# Substitutions in a nanobody against an antibiotic biosynthesis monooxygenase

The target was an antibiotic biosynthesis monooxygenase from actinomycetes, or possibly one domain of it.

Target sequence: MSGEVRVLVHHHAEEPEEIRRAYHEVSSALAGVPGMLGNELLESVAGRPGFVVLSRWRDLRSFLAWEQGAEHRRSTAPLRPYQDRDLPVPYAIYQVSAAY

Its site combined helices (Leu60 to Arg80), strands (including Val9 and Tyr91) and loop residues (Gln83 to Pro90). The binder was a nanobody, numbered sequentially rather than by an antibody scheme.

Starting sequence: QVQLVESGGGSVQAGGSLRLSCAASGKTYTIFRLGWFRQAPGKEREGVAALIVLDGSTYYADSVKGRFTVSLDNAKNTVYLQMNSLKPEDTALYYCAATVGLFEEALDPDEYNYWGQGTQVTVSA

This is the structural model for those sequences.
């Protein structure tokens, strides 16, 4: 848990089912990515409308290696149009500081 | 929301060196990747070098590896391109660029949101 990284990427669409469909397509293609521990699609139930794709990583290096790799762009293409560009930054990157 | 201003261009003979600077202002804390691009007359804009702000990782086009170095001075919000062993083929208008998005190719100009106006580099034989 300590040292693990959480990457949150905000998404929105007029038709929420587009995001759900795109998420499943992307996530089915991510099997076996080194250092990826899993990912989730979070749907807002209060506050800012939309979705967050939350990915969990062994460490920051693993995430950056994948983000910079040749295959990540192909794998994430279905979701990229839905990134919430109305936010100043559509993502946040956290390192786990504590867990119970 | 981000403004970029390049400087340091000029004329130099083959084998020479130049250092380009790009000063960033505005919402600079939103920048994920900074890059240098170039466009020679009659050619498409191409990626030269890029840097990830978060950890300093760098990327280079094959044509400039070993000759060019990109670096960042966070305190000054300034990215540099040190160009050594310059060749006539390096002659181009050089642009600084920034992106705030994730999951983008480092040297693809279509993936960058903010652009400077360019600085000319001319390398004579």
């Amino acid at each position: 848990m300590s040292g693990e990284v959480r990457v949150l990427v905000h998404h929105h669409a007029e038709e929420p089912e587009e995001i759900r469909r795109a998420y499943h397509e992307v996530s089915s293609a991510l099997a076996g990515v080194p250092g990826m521990l899993g990912n989730e699609l979070l749907e807002s139930v209060a506050g800012r409308p939309g979705f967050v794709v939350l990915s969990r990583w062994r460490d920051l290096r693993s995430f950056l290696a994948w983000e910079q790799g040749a295959e990540h762009r192909r794998s994430t293409a279905p979701l990229r149009p839905y990134q919430d560009r109305d936010l100043p930054v559509p993502y946040a990157i956290y390192q786990v500081s504590a867990a119970y | 929301q981000v403004q970029l201003v390049e400087s340091g261009g000029g004329s130099v003979q083959a084998g020479g060196s130049l250092r380009l600077s790009c000063a960033a202002s505005g919402k600079t804390y939103t920048i994920f990747r900074l890059g240098w691009f170039r466009q020679a007359p009659g050619k498409e804009r191409e990626g030269v070098a890029a840097l990830i702000v978060l950890d300093g990782s760098t990327y280079y086009a094959d044509s400039v590896k070993g000759r060019f170095t990109v670096s960042l001075d966070n305190a000054k919000n300034t990215v540099y391109l040190q160009m050594n062993s310059l060749k006539p083929e390096d002659t181009a208008l050089y642009y600084c660029a920034a992106t705030v998005g994730l999951f983008e190719e480092a040297l693809d100009p279509d993936e960058y949101n903010y652009w400077g106006q360019g600085t000319q580099v001319t390398v004579s034989a």

All structures and binding outcomes here were computed, not measured. Each round altered the best design so far, the incumbent, which at first had no reliable pose on the target.

## Phenylalanine 32 to serine, leucine 102 to phenylalanine

The interface after these CDR1 and CDR3 substitutions was predicted to be less stable. Neither design docked convincingly, so contacts could not explain why. The pair was dropped.

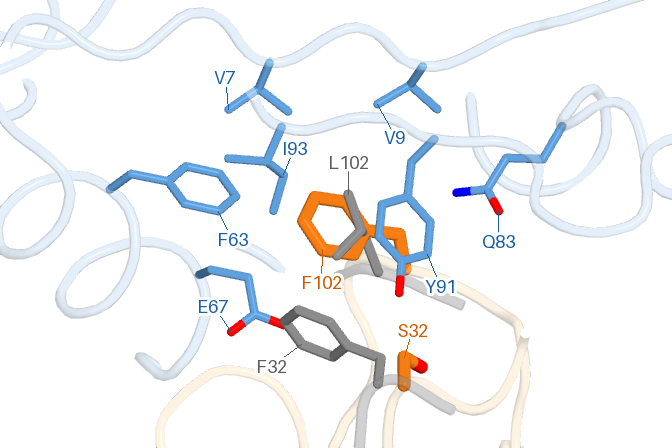
Substitutions at binder positions 32 and 102 (old side chains gray, new orange), with target residues including Phe63 and Tyr91 (blue). Only one of the repeated predictions is pictured each time, with dashes for its possible hydrogen bonds; a bond that most other predictions lack is treated as absent in the text.

## Threonine 30 to serine

This CDR1 substitution made no real difference to predicted binding. Removing a methyl group left the pose uncertain, and the incumbent stayed.

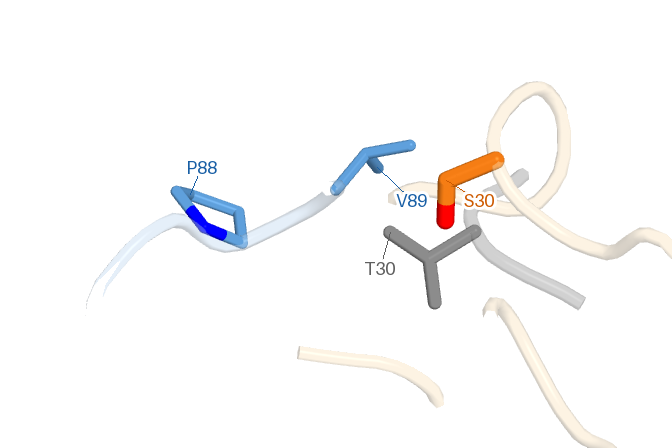
Threonine 30 to serine, with target Pro88 and Val89.

## Glutamate 104 to tyrosine, proline 109 to glutamate

Against the incumbent, this CDR3 pair was predicted to bind more strongly, and it was kept. A credible pose appeared, with Tyr104 hydrogen-bonded to the target's Arg85. Glu109 made no lasting contact, so tyrosine was the likelier contributor, though it was not tested alone.

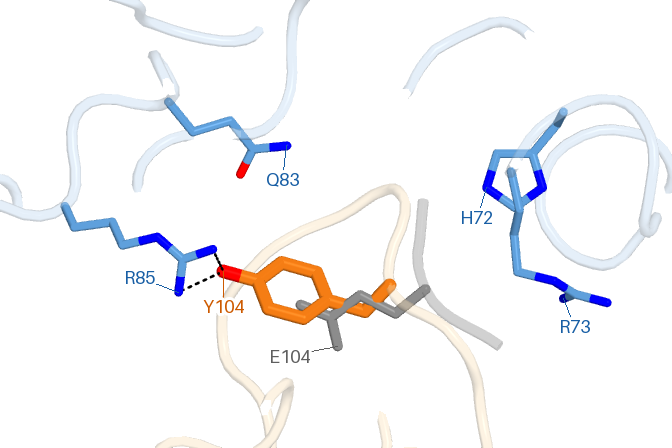
Glutamate 104 to tyrosine, with target Gln83 and Arg85.

## Threonine 99 to isoleucine

Predicted binding improved, and this CDR3 substitution was carried forward. Threonine had made no steady contact, and isoleucine only grazed the target's Arg85. However, the binder's Glu111 gained a backbone hydrogen bond to that arginine, so the larger nonpolar side chain may have helped position the loop.

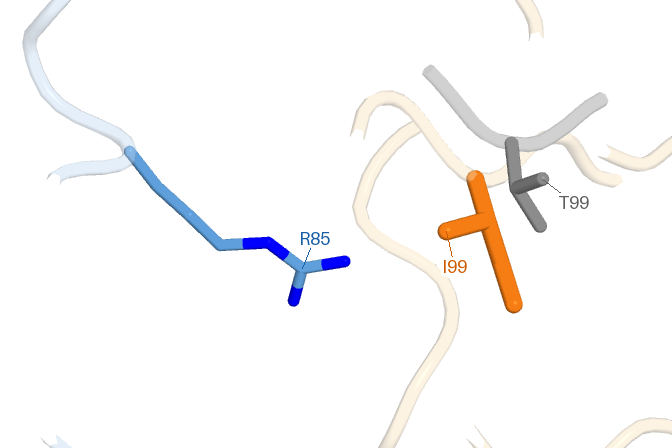
Threonine 99 to isoleucine, with target Arg85.

## Glutamate 105 to phenylalanine, alanine 106 to glycine

This CDR3 pair was a large loss for predicted binding and was rejected. Glu105 had packed against the target's Arg73 and formed a salt bridge with it, while Ala106 brushed it. Afterward no reliable pose remained. A bulky ring or a floppier backbone could have been responsible.

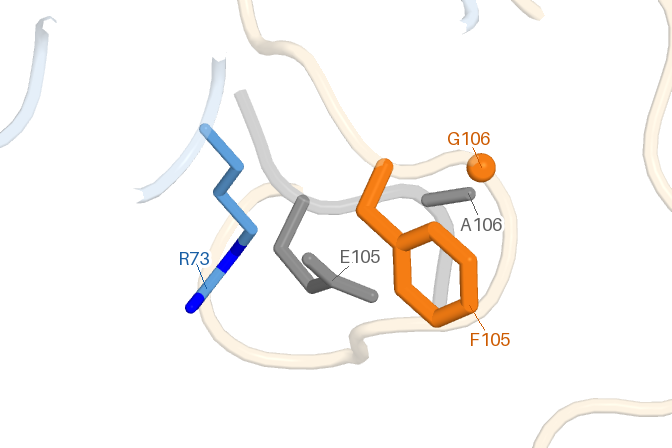
Glutamate 105 to phenylalanine and alanine 106 to glycine, with target Arg73.

## Lysine 27 to tyrosine, glycine 101 to leucine

The modelled interface was much less stable, so the incumbent stood. In CDR1, Tyr27 lost lysine's light contact with the target's Pro88. In CDR3, Leu101 packed on target Pro90, but Leu102 came away from target Phe63 and Tyr104 from target Gln83. Adding bulk at a glycine may have displaced its neighbors.

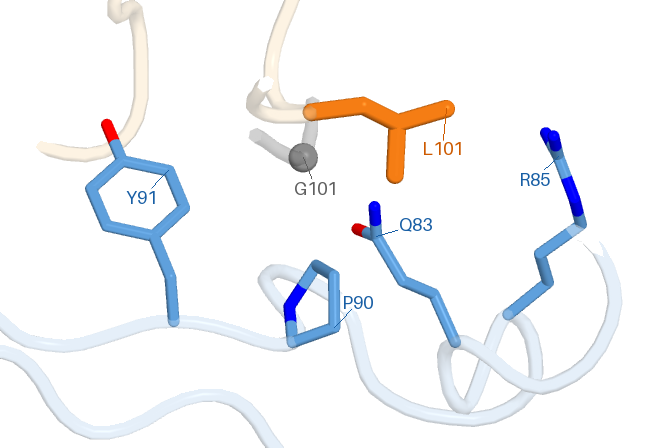
Glycine 101 to leucine, with target Gln83, Pro90 and Tyr91.

## Phenylalanine 32 to asparagine, glutamate 105 to phenylalanine

These substitutions made the binder a far worse predicted partner and were discarded. Phe32 had rested against the target's Leu64, Glu67 and Tyr91, a surface that small, polar asparagine would cover poorly. Yet the pose dissolved, as in the earlier design carrying Phe105, so either change could have been the cause.

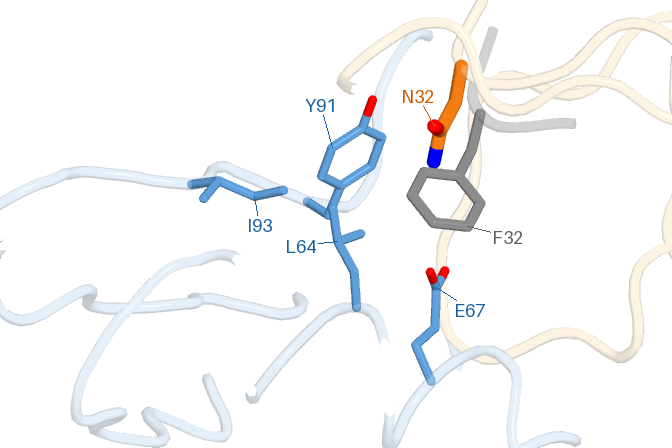
Phenylalanine 32 to asparagine, with target Leu64, Glu67 and Tyr91.

## Tyrosine 104 to glycine

The variant was predicted to bind far more weakly than the incumbent, which stayed. Tyrosine had packed along the target's Arg80, Gln83 and Arg85 and hydrogen-bonded to the latter two. Glycine made only glancing contacts. This lone substitution showed the tyrosine's value, probably because its ring lay against long polar side chains while it also supplied hydrogen bonds.

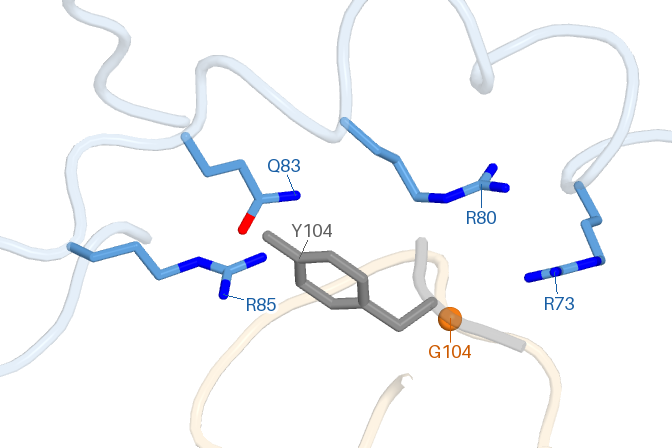
Tyrosine 104 to glycine, with target Arg80, Gln83 and Arg85.

## Phenylalanine 103 to proline, asparagine 113 to leucine

Predicted binding was severely impaired, and this CDR3 pair was dropped. Phe103 had filled a pocket lined by the target's Val9, Phe63, Trp66, Glu67, His72 and Thr76, whereas Asn113 had merely brushed target Arg85. The variant had no dependable pose, plausibly because proline lacked the ring's reach and constrained the backbone.

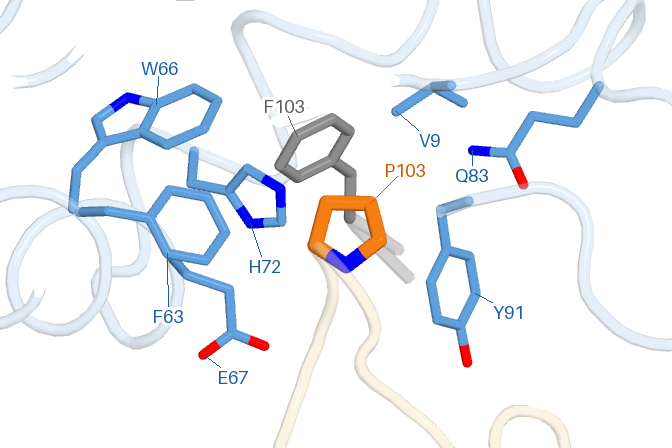
Phenylalanine 103 to proline, with target Val9, Phe63, Trp66 and His72.

## Isoleucine 52 to threonine, glutamate 111 to aspartate

The pair was a gain for predicted binding and entered the incumbent. In CDR2, Thr52 gave up isoleucine's packing on the target's Gln68, while the binder's Asp55 gained a hydrogen bond there. In CDR3, Asp111 kept the backbone bond to target Arg85 but lost glutamate's salt bridge to target Arg80. These trades did not clearly explain the gain.

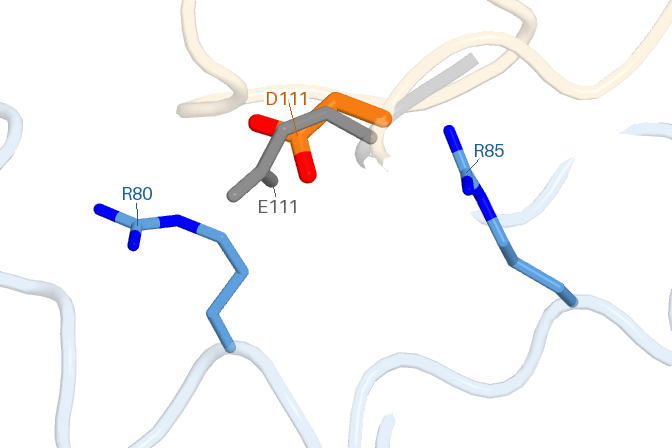
Glutamate 111 to aspartate, with target Arg80 and Arg85.

## Leucine 54 to valine, tyrosine 104 to aspartate

The computed interface was less stable, and neither substitution was kept. In CDR2, the shorter Val54 retained the target's Leu64 but no longer reached its Leu60. Asp104 lost tyrosine's contacts and, despite a backbone hydrogen bond to target His72, sat near the like-charged target Glu67. Negative charge seemed a poor replacement for the ring, even beside arginines.

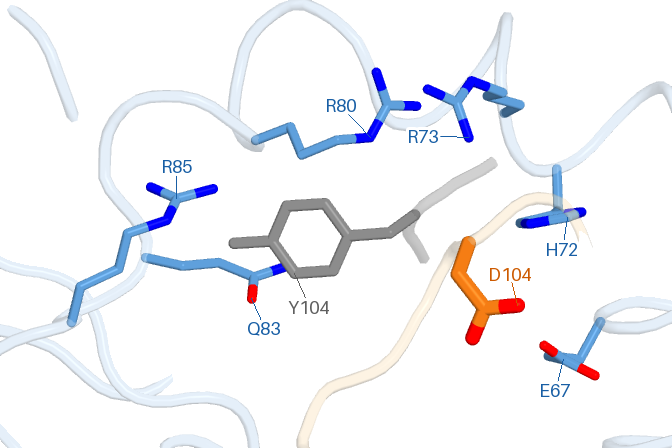
Tyrosine 104 to aspartate, with target Glu67, His72, Arg80 and Arg85.

## Isoleucine 99 to serine, alanine 106 to valine

With these substitutions, the binder was expected to bind much worse, so they were rejected. Val106 gained packing on the target's Arg73, but target Arg85 lost its light contact with position 99, its packing with Tyr104 and its backbone bond with Asp111. That fitted the idea that isoleucine supported the loop, though valine may also have disturbed it.

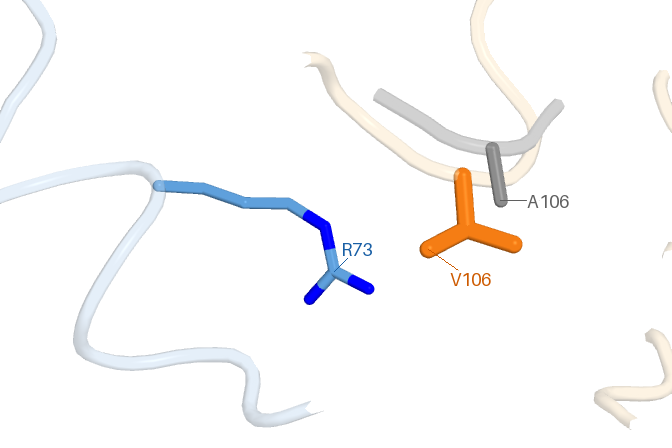
Alanine 106 to valine, with target Arg73.

## Phenylalanine 32 to tyrosine, aspartate 55 to leucine

Predicted binding was far weaker than the incumbent's, and the pair was discarded. Tyr32 kept its packing and added a hydrogen bond to the target's Glu67. Leu55 still packed on target Leu64 but could not replace aspartate's hydrogen bond to target Gln68. CDR3 also lost packing on target Val9 and Arg85, so one new bond apparently could not offset the losses.

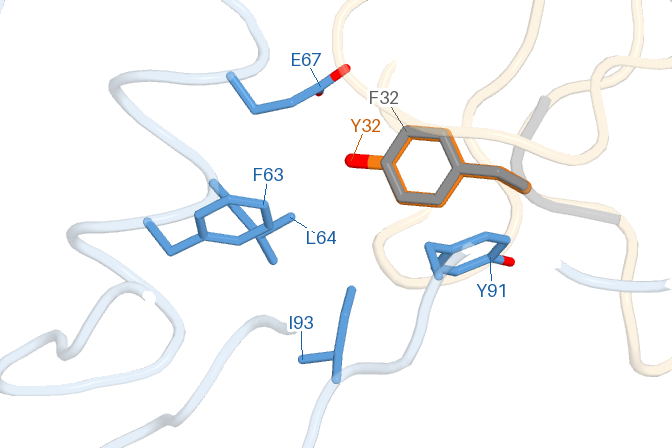
Phenylalanine 32 to tyrosine, with target Glu67 and Tyr91.

## Threonine 30 to serine, glutamate 105 to serine

Modelled binding improved, and both serines were carried forward. Ser30 preserved threonine's packing on the target's Val89 and backbone bond to its Tyr91, while the binder's Lys27 and Tyr29 gained packing on target Pro88 and Val89. Ser105 still lay against target Arg73 without a salt bridge. That bridge therefore looked dispensable, suggesting that bulk had been Phe105's drawback.

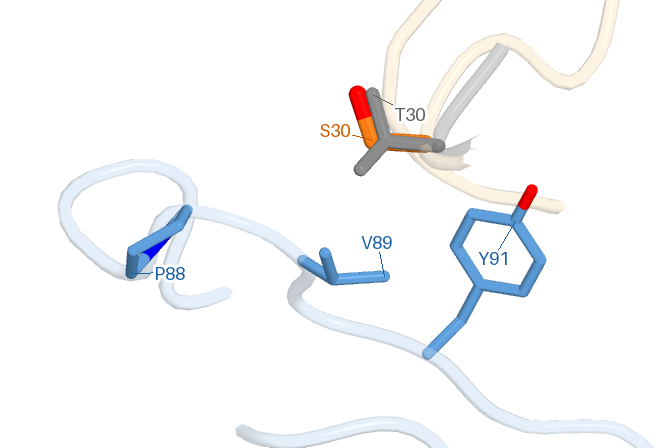
Threonine 30 to serine, with target Pro88, Val89 and Tyr91.

## Isoleucine 31 to arginine, phenylalanine 103 to glycine

This pair was a heavy loss for predicted binding and was dropped. In CDR1, Arg31 only skimmed the target's Tyr91, as isoleucine had. Gly103 made backbone hydrogen bonds to target Glu67 and Arg80 but emptied the largely nonpolar pocket, the likelier source of the loss.

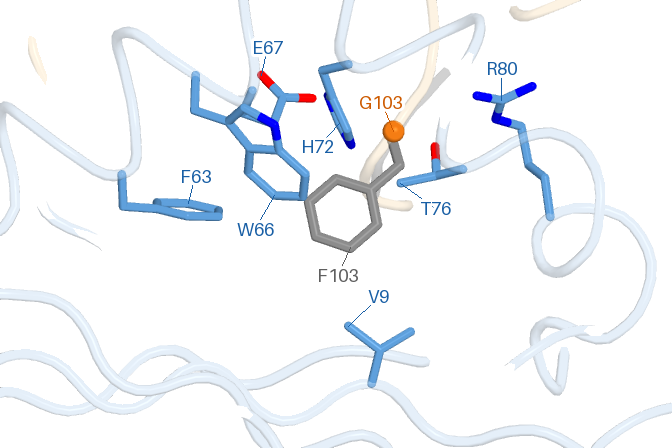
Phenylalanine 103 to glycine, with target Val9, Phe63, Trp66 and His72.

## Tyrosine 104 to asparagine, asparagine 113 to tyrosine

The interface was predicted to be far less stable, leaving the incumbent in place. Asn104 lost tyrosine's packing and hydrogen bonds, and Tyr113 lost asparagine's packing on the target's Arg85. As with aspartate, a short polar side chain appeared unable to stand in for the ring at 104.

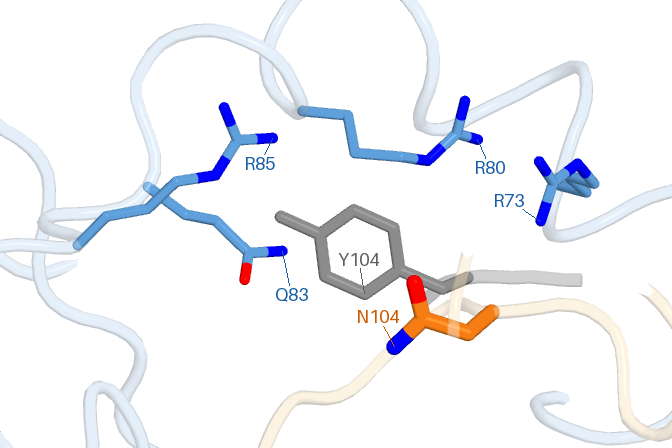
Tyrosine 104 to asparagine, with target Arg80, Gln83 and Arg85.

## Tyrosine 29 to isoleucine, aspartate 55 to proline

These substitutions made predicted binding much worse and were rejected. Ile29 lost tyrosine's packing on the target's Val89. Pro55 only grazed target Leu64 and Gln68, without aspartate's hydrogen bond. CDR3 contacts with target Phe63 and Gln83 slipped too, suggesting that the flanking loops helped seat it.

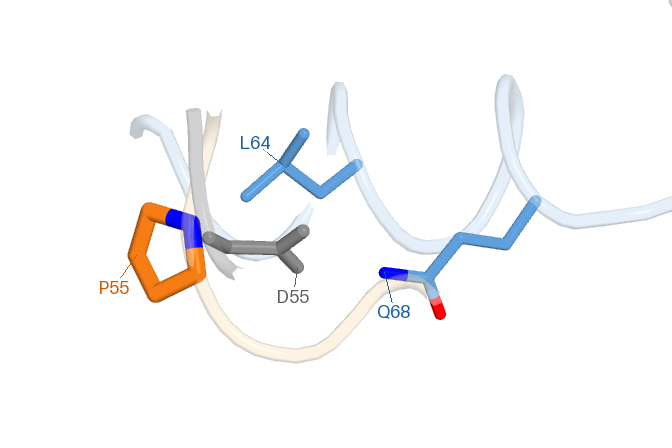
Aspartate 55 to proline, with target Leu64 and Gln68.

## The final design and what the target favored

The best design carried Ser30, Thr52, Ile99, Tyr104, Ser105, Glu109 and Asp111. It was predicted to bind far better than the start, with a confidently modelled interface.

Final sequence: QVQLVESGGGSVQAGGSLRLSCAASGKTYSIFRLGWFRQAPGKEREGVAALTVLDGSTYYADSVKGRFTVSLDNAKNTVYLQMNSLKPEDTALYYCAAIVGLFYSALDEDDYNYWGQGTQVTVSA

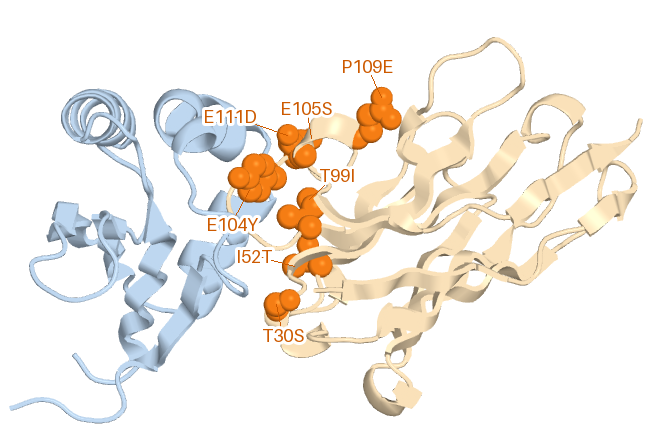
The final complex, with the target pale blue, the binder pale orange and the side chains that differ from the start as orange spheres.

The predictions favored a nonpolar CDR3 core, with Leu102 against the target's Val9, Phe63 and Tyr91 and Phe103 in the adjoining pocket. Beside them, Tyr104 supplied a hydrogen-bonding aromatic for target Arg80, Gln83 and Arg85, while Ile99 seemed to support the loop. Target Arg73 was met by a small serine at 105 and salt bridges from the binder's Asp108 and Asp111.

On the flanks, the favored design placed Tyr29 on target Val89, Phe32 on target Tyr91 and Leu54 on target Leu60 and Leu64. Its Arg33 paired with target Glu67, and its polar Asp55 and Ser57 with target Gln68.

Above all, the predictions argued against shrinking position 104. With less certainty, because those substitutions came in pairs, they disfavored removing the ring at 103, adding bulk at 101, placing phenylalanine at 105 or making 55 nonpolar.